# Design review: a minibinder against a YopX domain protein

The target was the YopX protein domain-containing protein from Lachnospiraceae bacterium 10-1.

Target sequence: MGVILFRGKCIEGADSGKWVKGYVSGPCATDTEKGIVSYYFRAVESWGGTKQCMISAETICLCTGKEYMDGETAYEGDIFESQAGGQLMILRFGTYQAYCPVDETYMDSVGFYAECEGYPDMPIGDLKDYALKVGNIFDNPELLRK

Starting binder sequence: DRLYAGLSAAEKAQLEQAIRDTRRIVGLSEAEITRMDVVEVRDDDDPDLIVVDVDLYLQLGEYEVLFLLNIPIERDQ

The predicted pose of the binder on its target:
Amino acid sequence: MGVILFRGKCIEGADSGKWVKGYVSGPCATDTEKGIVSYYFRAVESWGGTKQCMISAETICLCTGKEYMDGETAYEGDIFESQAGGQLMILRFGTYQAYCPVDETYMDSVGFYAECEGYPDMPIGDLKDYALKVGNIFDNPELLRK
Amino acid sequence: DRLYAGLSAAEKAQLEQAIRDTRRIVGLSEAEITRMDVVEVRDDDDPDLIVVDVDLYLQLGEYEVLFLLNIPIERDQ
Repeated sequence: MGVILFRGKCIEGADSGKWVKGYVSGPCATDTEKGIVSYYFRAVESWGGTKQCMISAETICLCTGKEYMDGETAYEGDIFESQAGGQLMILRFGTYQAYCPVDETYMDSVGFYAECEGYPDMPIGDLKDYALKVGNIFDNPELLRK
Repeated sequence: DRLYAGLSAAEKAQLEQAIRDTRRIVGLSEAEITRMDVVEVRDDDDPDLIVVDVDLYLQLGEYEVLFLLNIPIERDQ
């Protein structure tokens, strides 16, 4: 099973400020201190073709291949709400420490996980059973203020 | 990989750096590169550039991530 689609936020042209999904192309612009700051993207269009756009490198997010309760596709960087508990969570990808109560220790896990202040990291599970997207960390940083 | 071997050392270094940078930016620096196919080396409209098309396979735990990159690099001449 592979992850080959991403989303990114366009920074040029008519689509500036809009999110697109597609494939990462080669790097575009670099900054002396930050390194690569933009990429070209082969954005997938509804008719099945692609077009090139330029995106901000920091907004590149992995597609989980999963959907929320309303059918929206879930991506790394989403802020979503559990309908069971009401807490807000950030969708992350990588290595994380899941707490194991039986062993009273943290266990290394790899994959997509939910980050929630005050709670251990947890795998995202079947988001369509419990979760709705409320924003993302790039457009909605105010949701994370406290 | 015969197309990769045909690149100069300077061209390979640029390709490898772009791959390292991309992996860092998307949070996959810890992932293992399990396969790298240089599928085409193309001329660019800019005569100082070539474009290297790379199918890059990464593995982190049970997850496999595939990049379909088109990396512009400067010719070594």

All structures and effects on binding were predicted computationally, and none was measured.

## 1. F67Y

Binder F67, on strand 3, rested against target F6. F67Y was evaluated for its effect on binding, and the prediction was strongly unfavorable. The variant could not be placed reliably on the target. Since tyrosine adds only a hydroxyl, the site probably could not accommodate a polar tip on the ring.

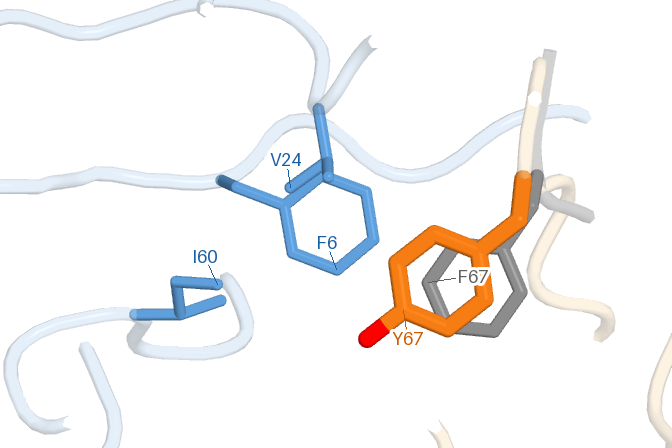
F67Y, with the old side chain in gray, the new one in orange and target F6, V24 and I60 in blue. Throughout, dashed lines are the polar contacts of just the one model drawn; only those that persist from model to model count as bonds in the text.

## 2. D21E and L68F

Binder D21, on helix 2, touched target I36, and L68, on strand 3, touched target Y23. With D21E and L68F together, predicted engagement improved over the starting design, and the variant became the parent sequence.

E21 added a hydrogen bond to the backbone of target I36. F68 lay against target Y23 and R42, while its backbone bonded to V24 and S25. Longer reach and a broader nonpolar face may both have helped, but neither substitution was tested alone.

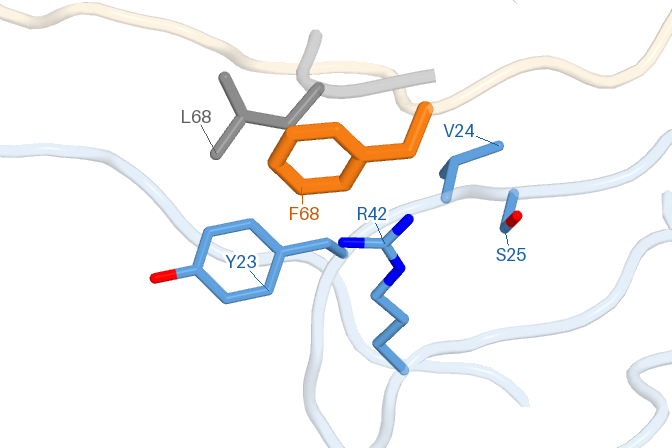
L68F beside target Y23, V24, S25 and R42.

## 3. N70R

Binder N70, on strand 3, hydrogen-bonded to target S25 and paired with the backbone of G26. The model indicated that N70R would probably compromise binding, and it was dropped. Arginine only grazed target S25, G26 and P27, and both bonds disappeared. A compact amide likely suited this close approach between strands better than a long, charged side chain.

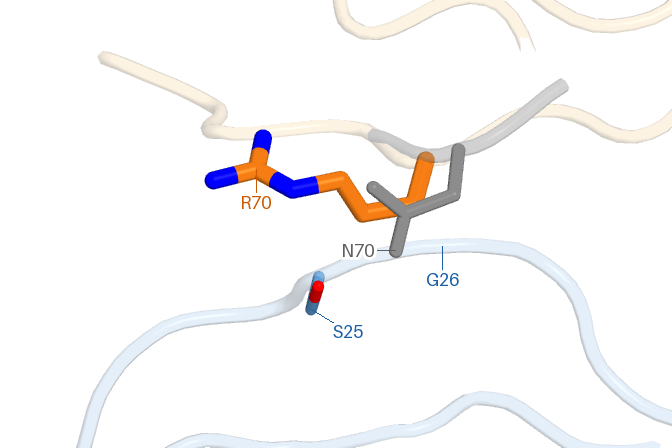
N70R beside target S25 and G26.

## 4. F68D

The ring of binder F68, on strand 3, covered target Y23 and R42. Per the model, F68D severely impaired recognition, so F68 stayed. Aspartate kept the backbone bond to target V24 and formed a salt bridge with R42, but the ring's packing and the bond to S25 were lost. The charge pair apparently could not replace that nonpolar surface.

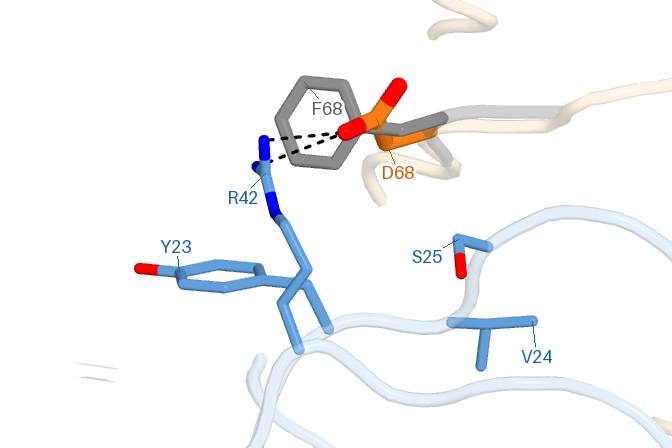
F68D with target Y23, V24, S25 and R42.

## 5. T22S

Binder T22, on helix 2, both hydrogen-bonded to target Y39 and packed against it. With T22S, predicted binding got much worse, and the parent sequence stood. No dependable complex emerged. Serine retains the hydroxyl but lacks the methyl group, which may have supplied packing and held the hydroxyl in position.

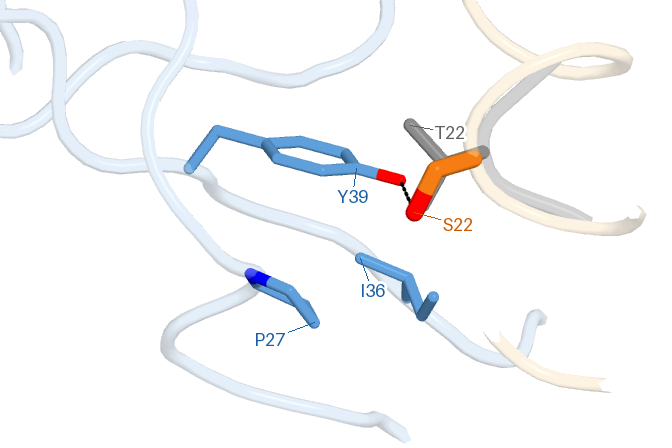
T22S near target P27, I36 and Y39.

## 6. L66I

Binder L66, on strand 3, contacted target V3 and Y23. The computed verdict on L66I was unfavorable, and leucine was kept. Isoleucine touched target I4 instead, and binder E21, V26 and L28 each lost an interaction. Branching closer to the backbone may have shifted how the whole binder sat.

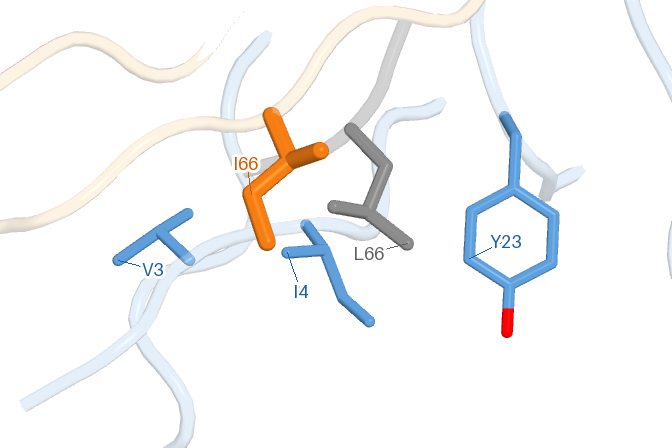
L66I among target V3, I4 and Y23.

## 7. L69E

Binder L69, on strand 3, only brushed target V24, S25 and G26. Predicted engagement with L69E fell far below that of the parent sequence, which was retained. Glutamate lay against target S25, but hydrogen bonds from binder E21 to target I36 and binder N70 to target G26 vanished. Leucine may have supported the binder's fold, or a charge may have been costly beside the paired backbones.

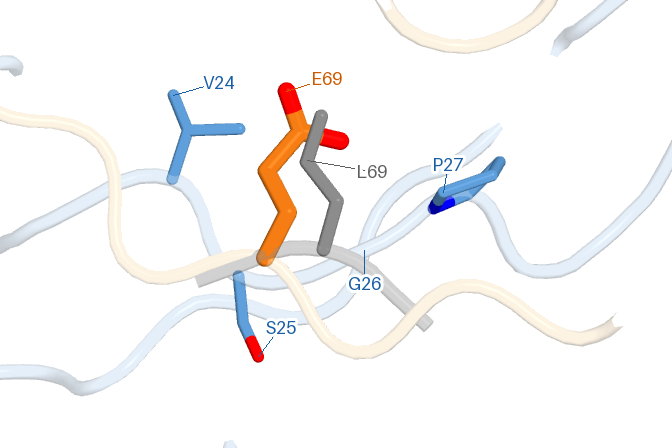
L69E alongside target V24, S25, G26 and P27.

## 8. L28Y and L60K

Binder L28, in a loop, and L60, on strand 2, both pressed against target L62 and F93. Making L28Y and L60K together was expected to compromise binding severely, and neither was kept.

Y28 made only glancing contact with target F6, L62 and F93, while K60 held F93 but lost L62. Binder E21 also came away from target I36. This hydrophobic patch may have rejected the bulkier ring, the charge or both.

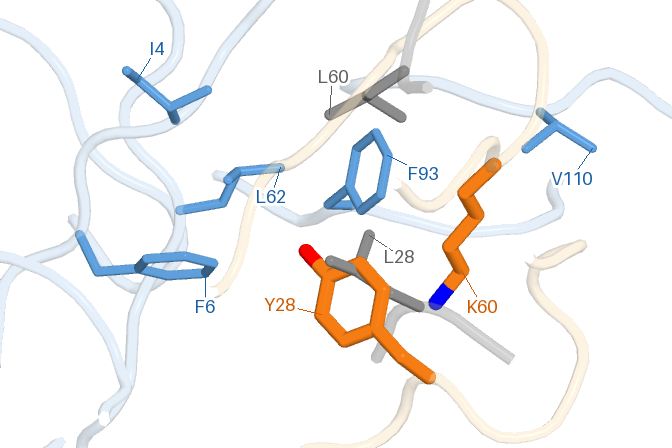
L28Y and L60K with target I4, F6, L62, F93 and V110.

## 9. T22V and N70H

Binder T22, on helix 2, hydrogen-bonded to target Y39, and N70, on strand 3, to target S25 and G26. According to the model, T22V with N70H greatly impaired recognition, and the pair was discarded. No reliable binding arrangement was found. Valine lacks threonine's hydroxyl and histidine is bulkier than asparagine, so either could have broken a polar anchor.

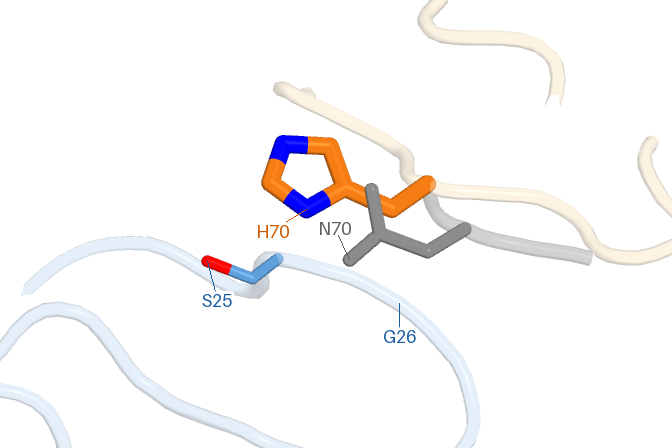
N70H beside target S25 and G26.

## 10. E64L

Binder E64, on strand 3, formed backbone hydrogen bonds with target G2 and I4. As for E64L, predicted binding stayed about where it was, and E64 remained. Leucine preserved those bonds and added contact with target V3. The position seemed to act through its backbone, leaving the side chain little influence.

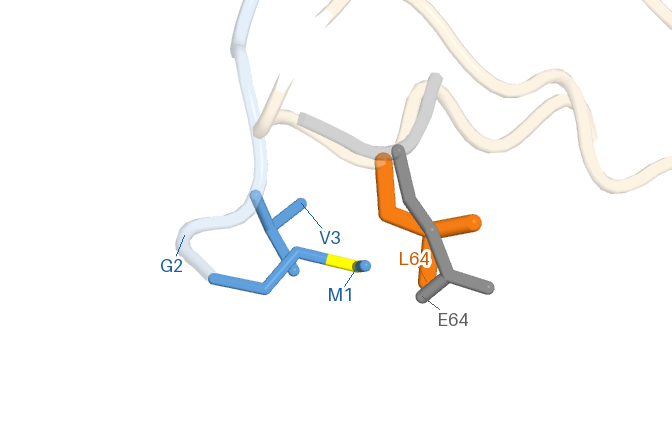
E64L near target M1, G2 and V3.

## 11. Y63R

Binder Y63, on strand 3, lay against target G2 and I4. Y63R was assessed as favorable for predicted binding and entered the parent sequence. Arginine kept only the contact with target I4, which binder L60 now reached too. A small repacking may have helped, although the contacts did not clearly explain the gain.

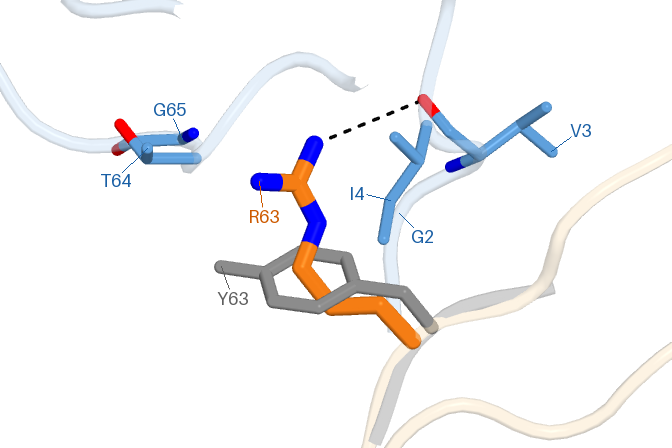
Y63R with target G2, V3, I4, T64 and G65.

## 12. Q17R

Binder Q17, on helix 2, had no consistent contact with the target. Modelled engagement with Q17R was comparable to that of the parent sequence, which stayed unchanged. Arginine found no lasting partner either, probably because the position lay outside the interface.

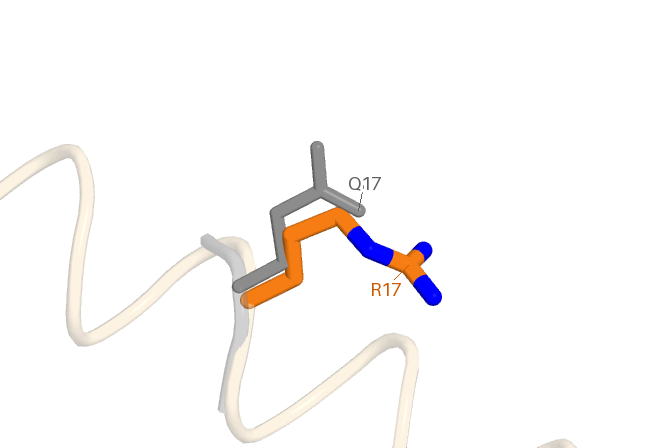
Q17R, with no target residue close enough to be drawn.

## 13. R63F

Binder R63, on strand 3, touched target I4. The prediction was that R63F would leave binding essentially untouched, so arginine stayed. Phenylalanine contacted target I4 and F112, while binder L60 lost its contact with I4, possibly an even trade. Since phenylalanine matched arginine, the earlier tyrosine's drawback may have been its hydroxyl.

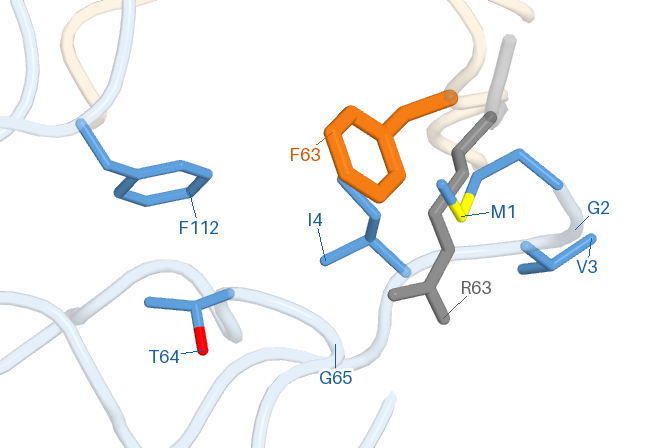
R63F with nearby target residues, including G2, V3, I4 and F112.

## 14. L28D

Binder loop residue L28 sat against target L62 and F93. Per the model, L28D sharply impaired recognition, and it was rejected. The variant had no trustworthy placement on the target. Burying a short carboxylate against these nonpolar residues would likely cost its hydration without offering a partner.

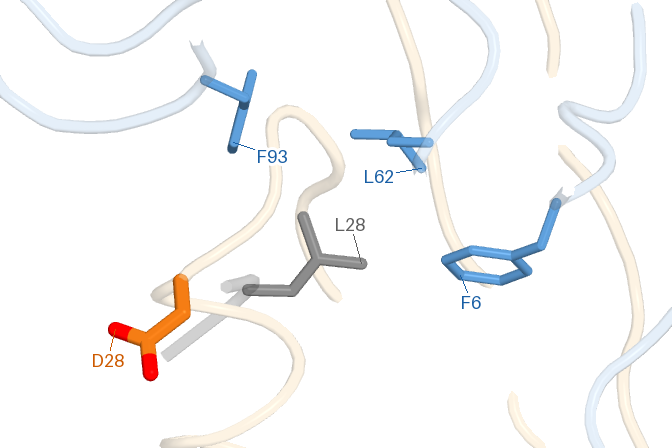
L28D laid onto the parent sequence's pose, with target F6, L62 and F93.

## 15. V65G

Binder V65, on strand 3, packed against target I4 and F6. When it came to V65G, predicted binding got better, and the substitution joined the parent sequence.

Glycine only skimmed target M1, G2 and I4. Binder R63 lost target I4, and the backbone bonds to target G2 and I4 passed from binder E64 to L66. In the binder's loop, E30 gained contact with target G94 and a hydrogen bond to T95, while A31 reached target F93. Glycine's small size and flexibility may have let the strand change register and the loop settle closer.

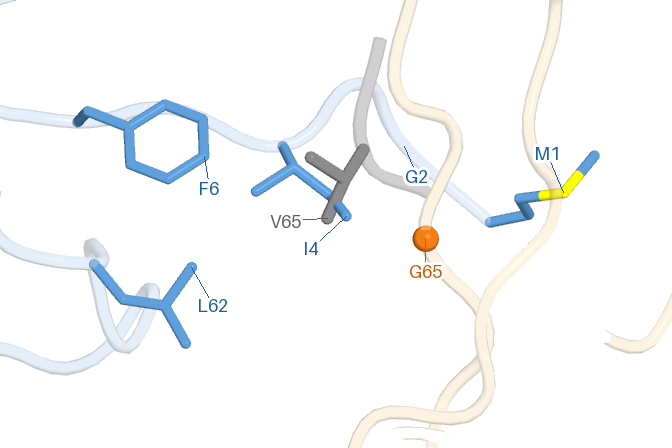
V65G among target M1, G2, I4, F6 and L62.

## 16. L28Q

Binder L28, in the loop, now rested on target L62. L28Q was evaluated, and the predicted effect was strongly unfavorable, so leucine remained. No credible complex was obtained. Glutamine is neutral, which suggested that losing hydrophobic character here was damaging even without aspartate's charge.

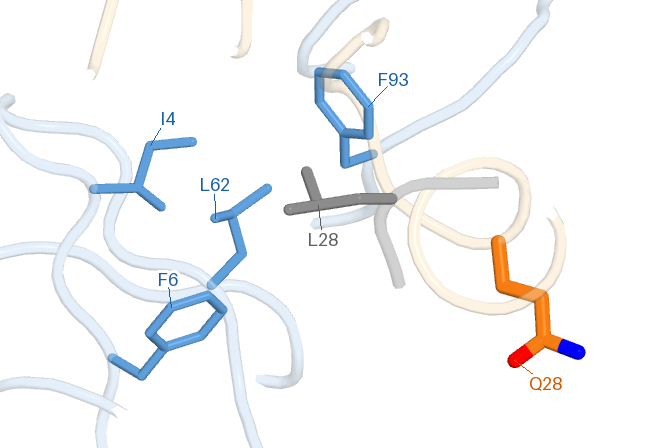
L28Q laid onto the parent sequence's pose, with target I4, F6, L62 and F93.

## 17. E21V and I25M

On helix 2, binder E21 touched target I36 and bonded to its backbone, while binder I25 nestled among target I36, Y39 and A57. Together, E21V and I25M were expected to compromise binding heavily, and neither was adopted. The model could not position the variant with confidence. Valine cannot make glutamate's hydrogen bond, and flexible methionine may have fitted less snugly, but their effects could not be separated.

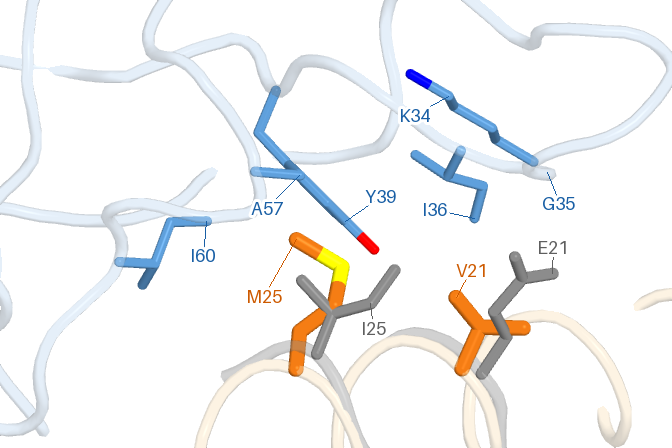
E21V and I25M laid onto the parent sequence's pose, with target K34, G35, I36, Y39, A57 and I60.

## 18. E30K

Binder loop residue E30 touched target G94 and hydrogen-bonded to T95. Per the model, E30K probably left recognition intact, and it was not carried forward. Lysine kept the contact with target G94 but lost the bond, suggesting that neither that bond nor the negative charge was essential.

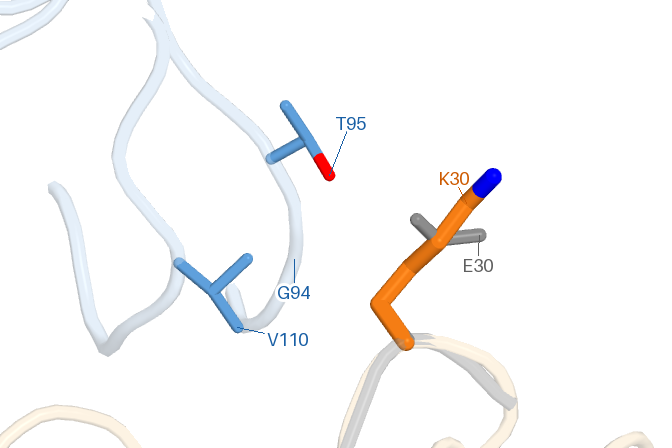
E30K near target G94, T95 and V110.

## The final design and what the target wants

The best design came from trial 15 and carried D21E, Y63R, V65G and L68F. Its predicted binding was far better than the starting design's, and its interface was modelled with confidence.

Final binder sequence: DRLYAGLSAAEKAQLEQAIRETRRIVGLSEAEITRMDVVEVRDDDDPDLIVVDVDLYLQLGEREGLFFLNIPIERDQ

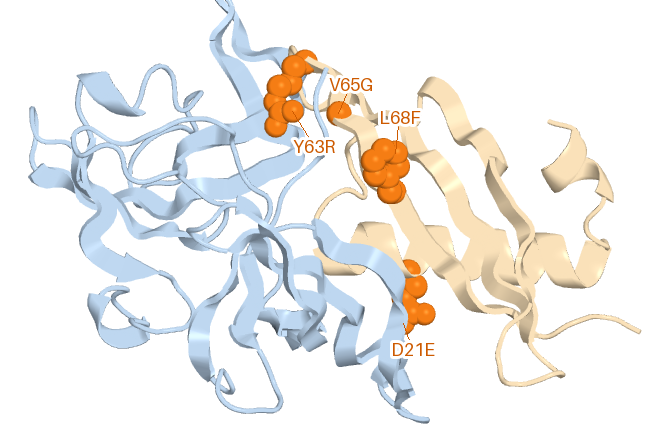
The final complex, with the target in pale blue, the binder in pale orange and side chains that differ from the start as orange spheres.

On binder helix 2, the predictions favored threonine at 22 against target Y39. The best design surrounded it with glutamate at 21, reaching the backbone of target I36, and branched nonpolar residues at 25 and 26. In the following loop, leucine at 28 was strongly preferred against target L62.

Along binder strand 3, the predictions favored backbone pairing near target G2, I4 and S25, with glycine at 65, leucines at 66 and 69, and asparagine at 70. Phenylalanine suited 67, against target F6 and V24, and also 68, although its gain came jointly with D21E. Binder positions 17, 30 and 64 tolerated the alternatives tried, and 63 accepted arginine or phenylalanine.

The predictions argued against polar or charged residues at binder position 28, acids at 68 or 69, and arginine at 70. Even the conservative-looking T22S, L66I and F67Y were predicted to weaken binding, so those sites appeared to need a closely matched side chain.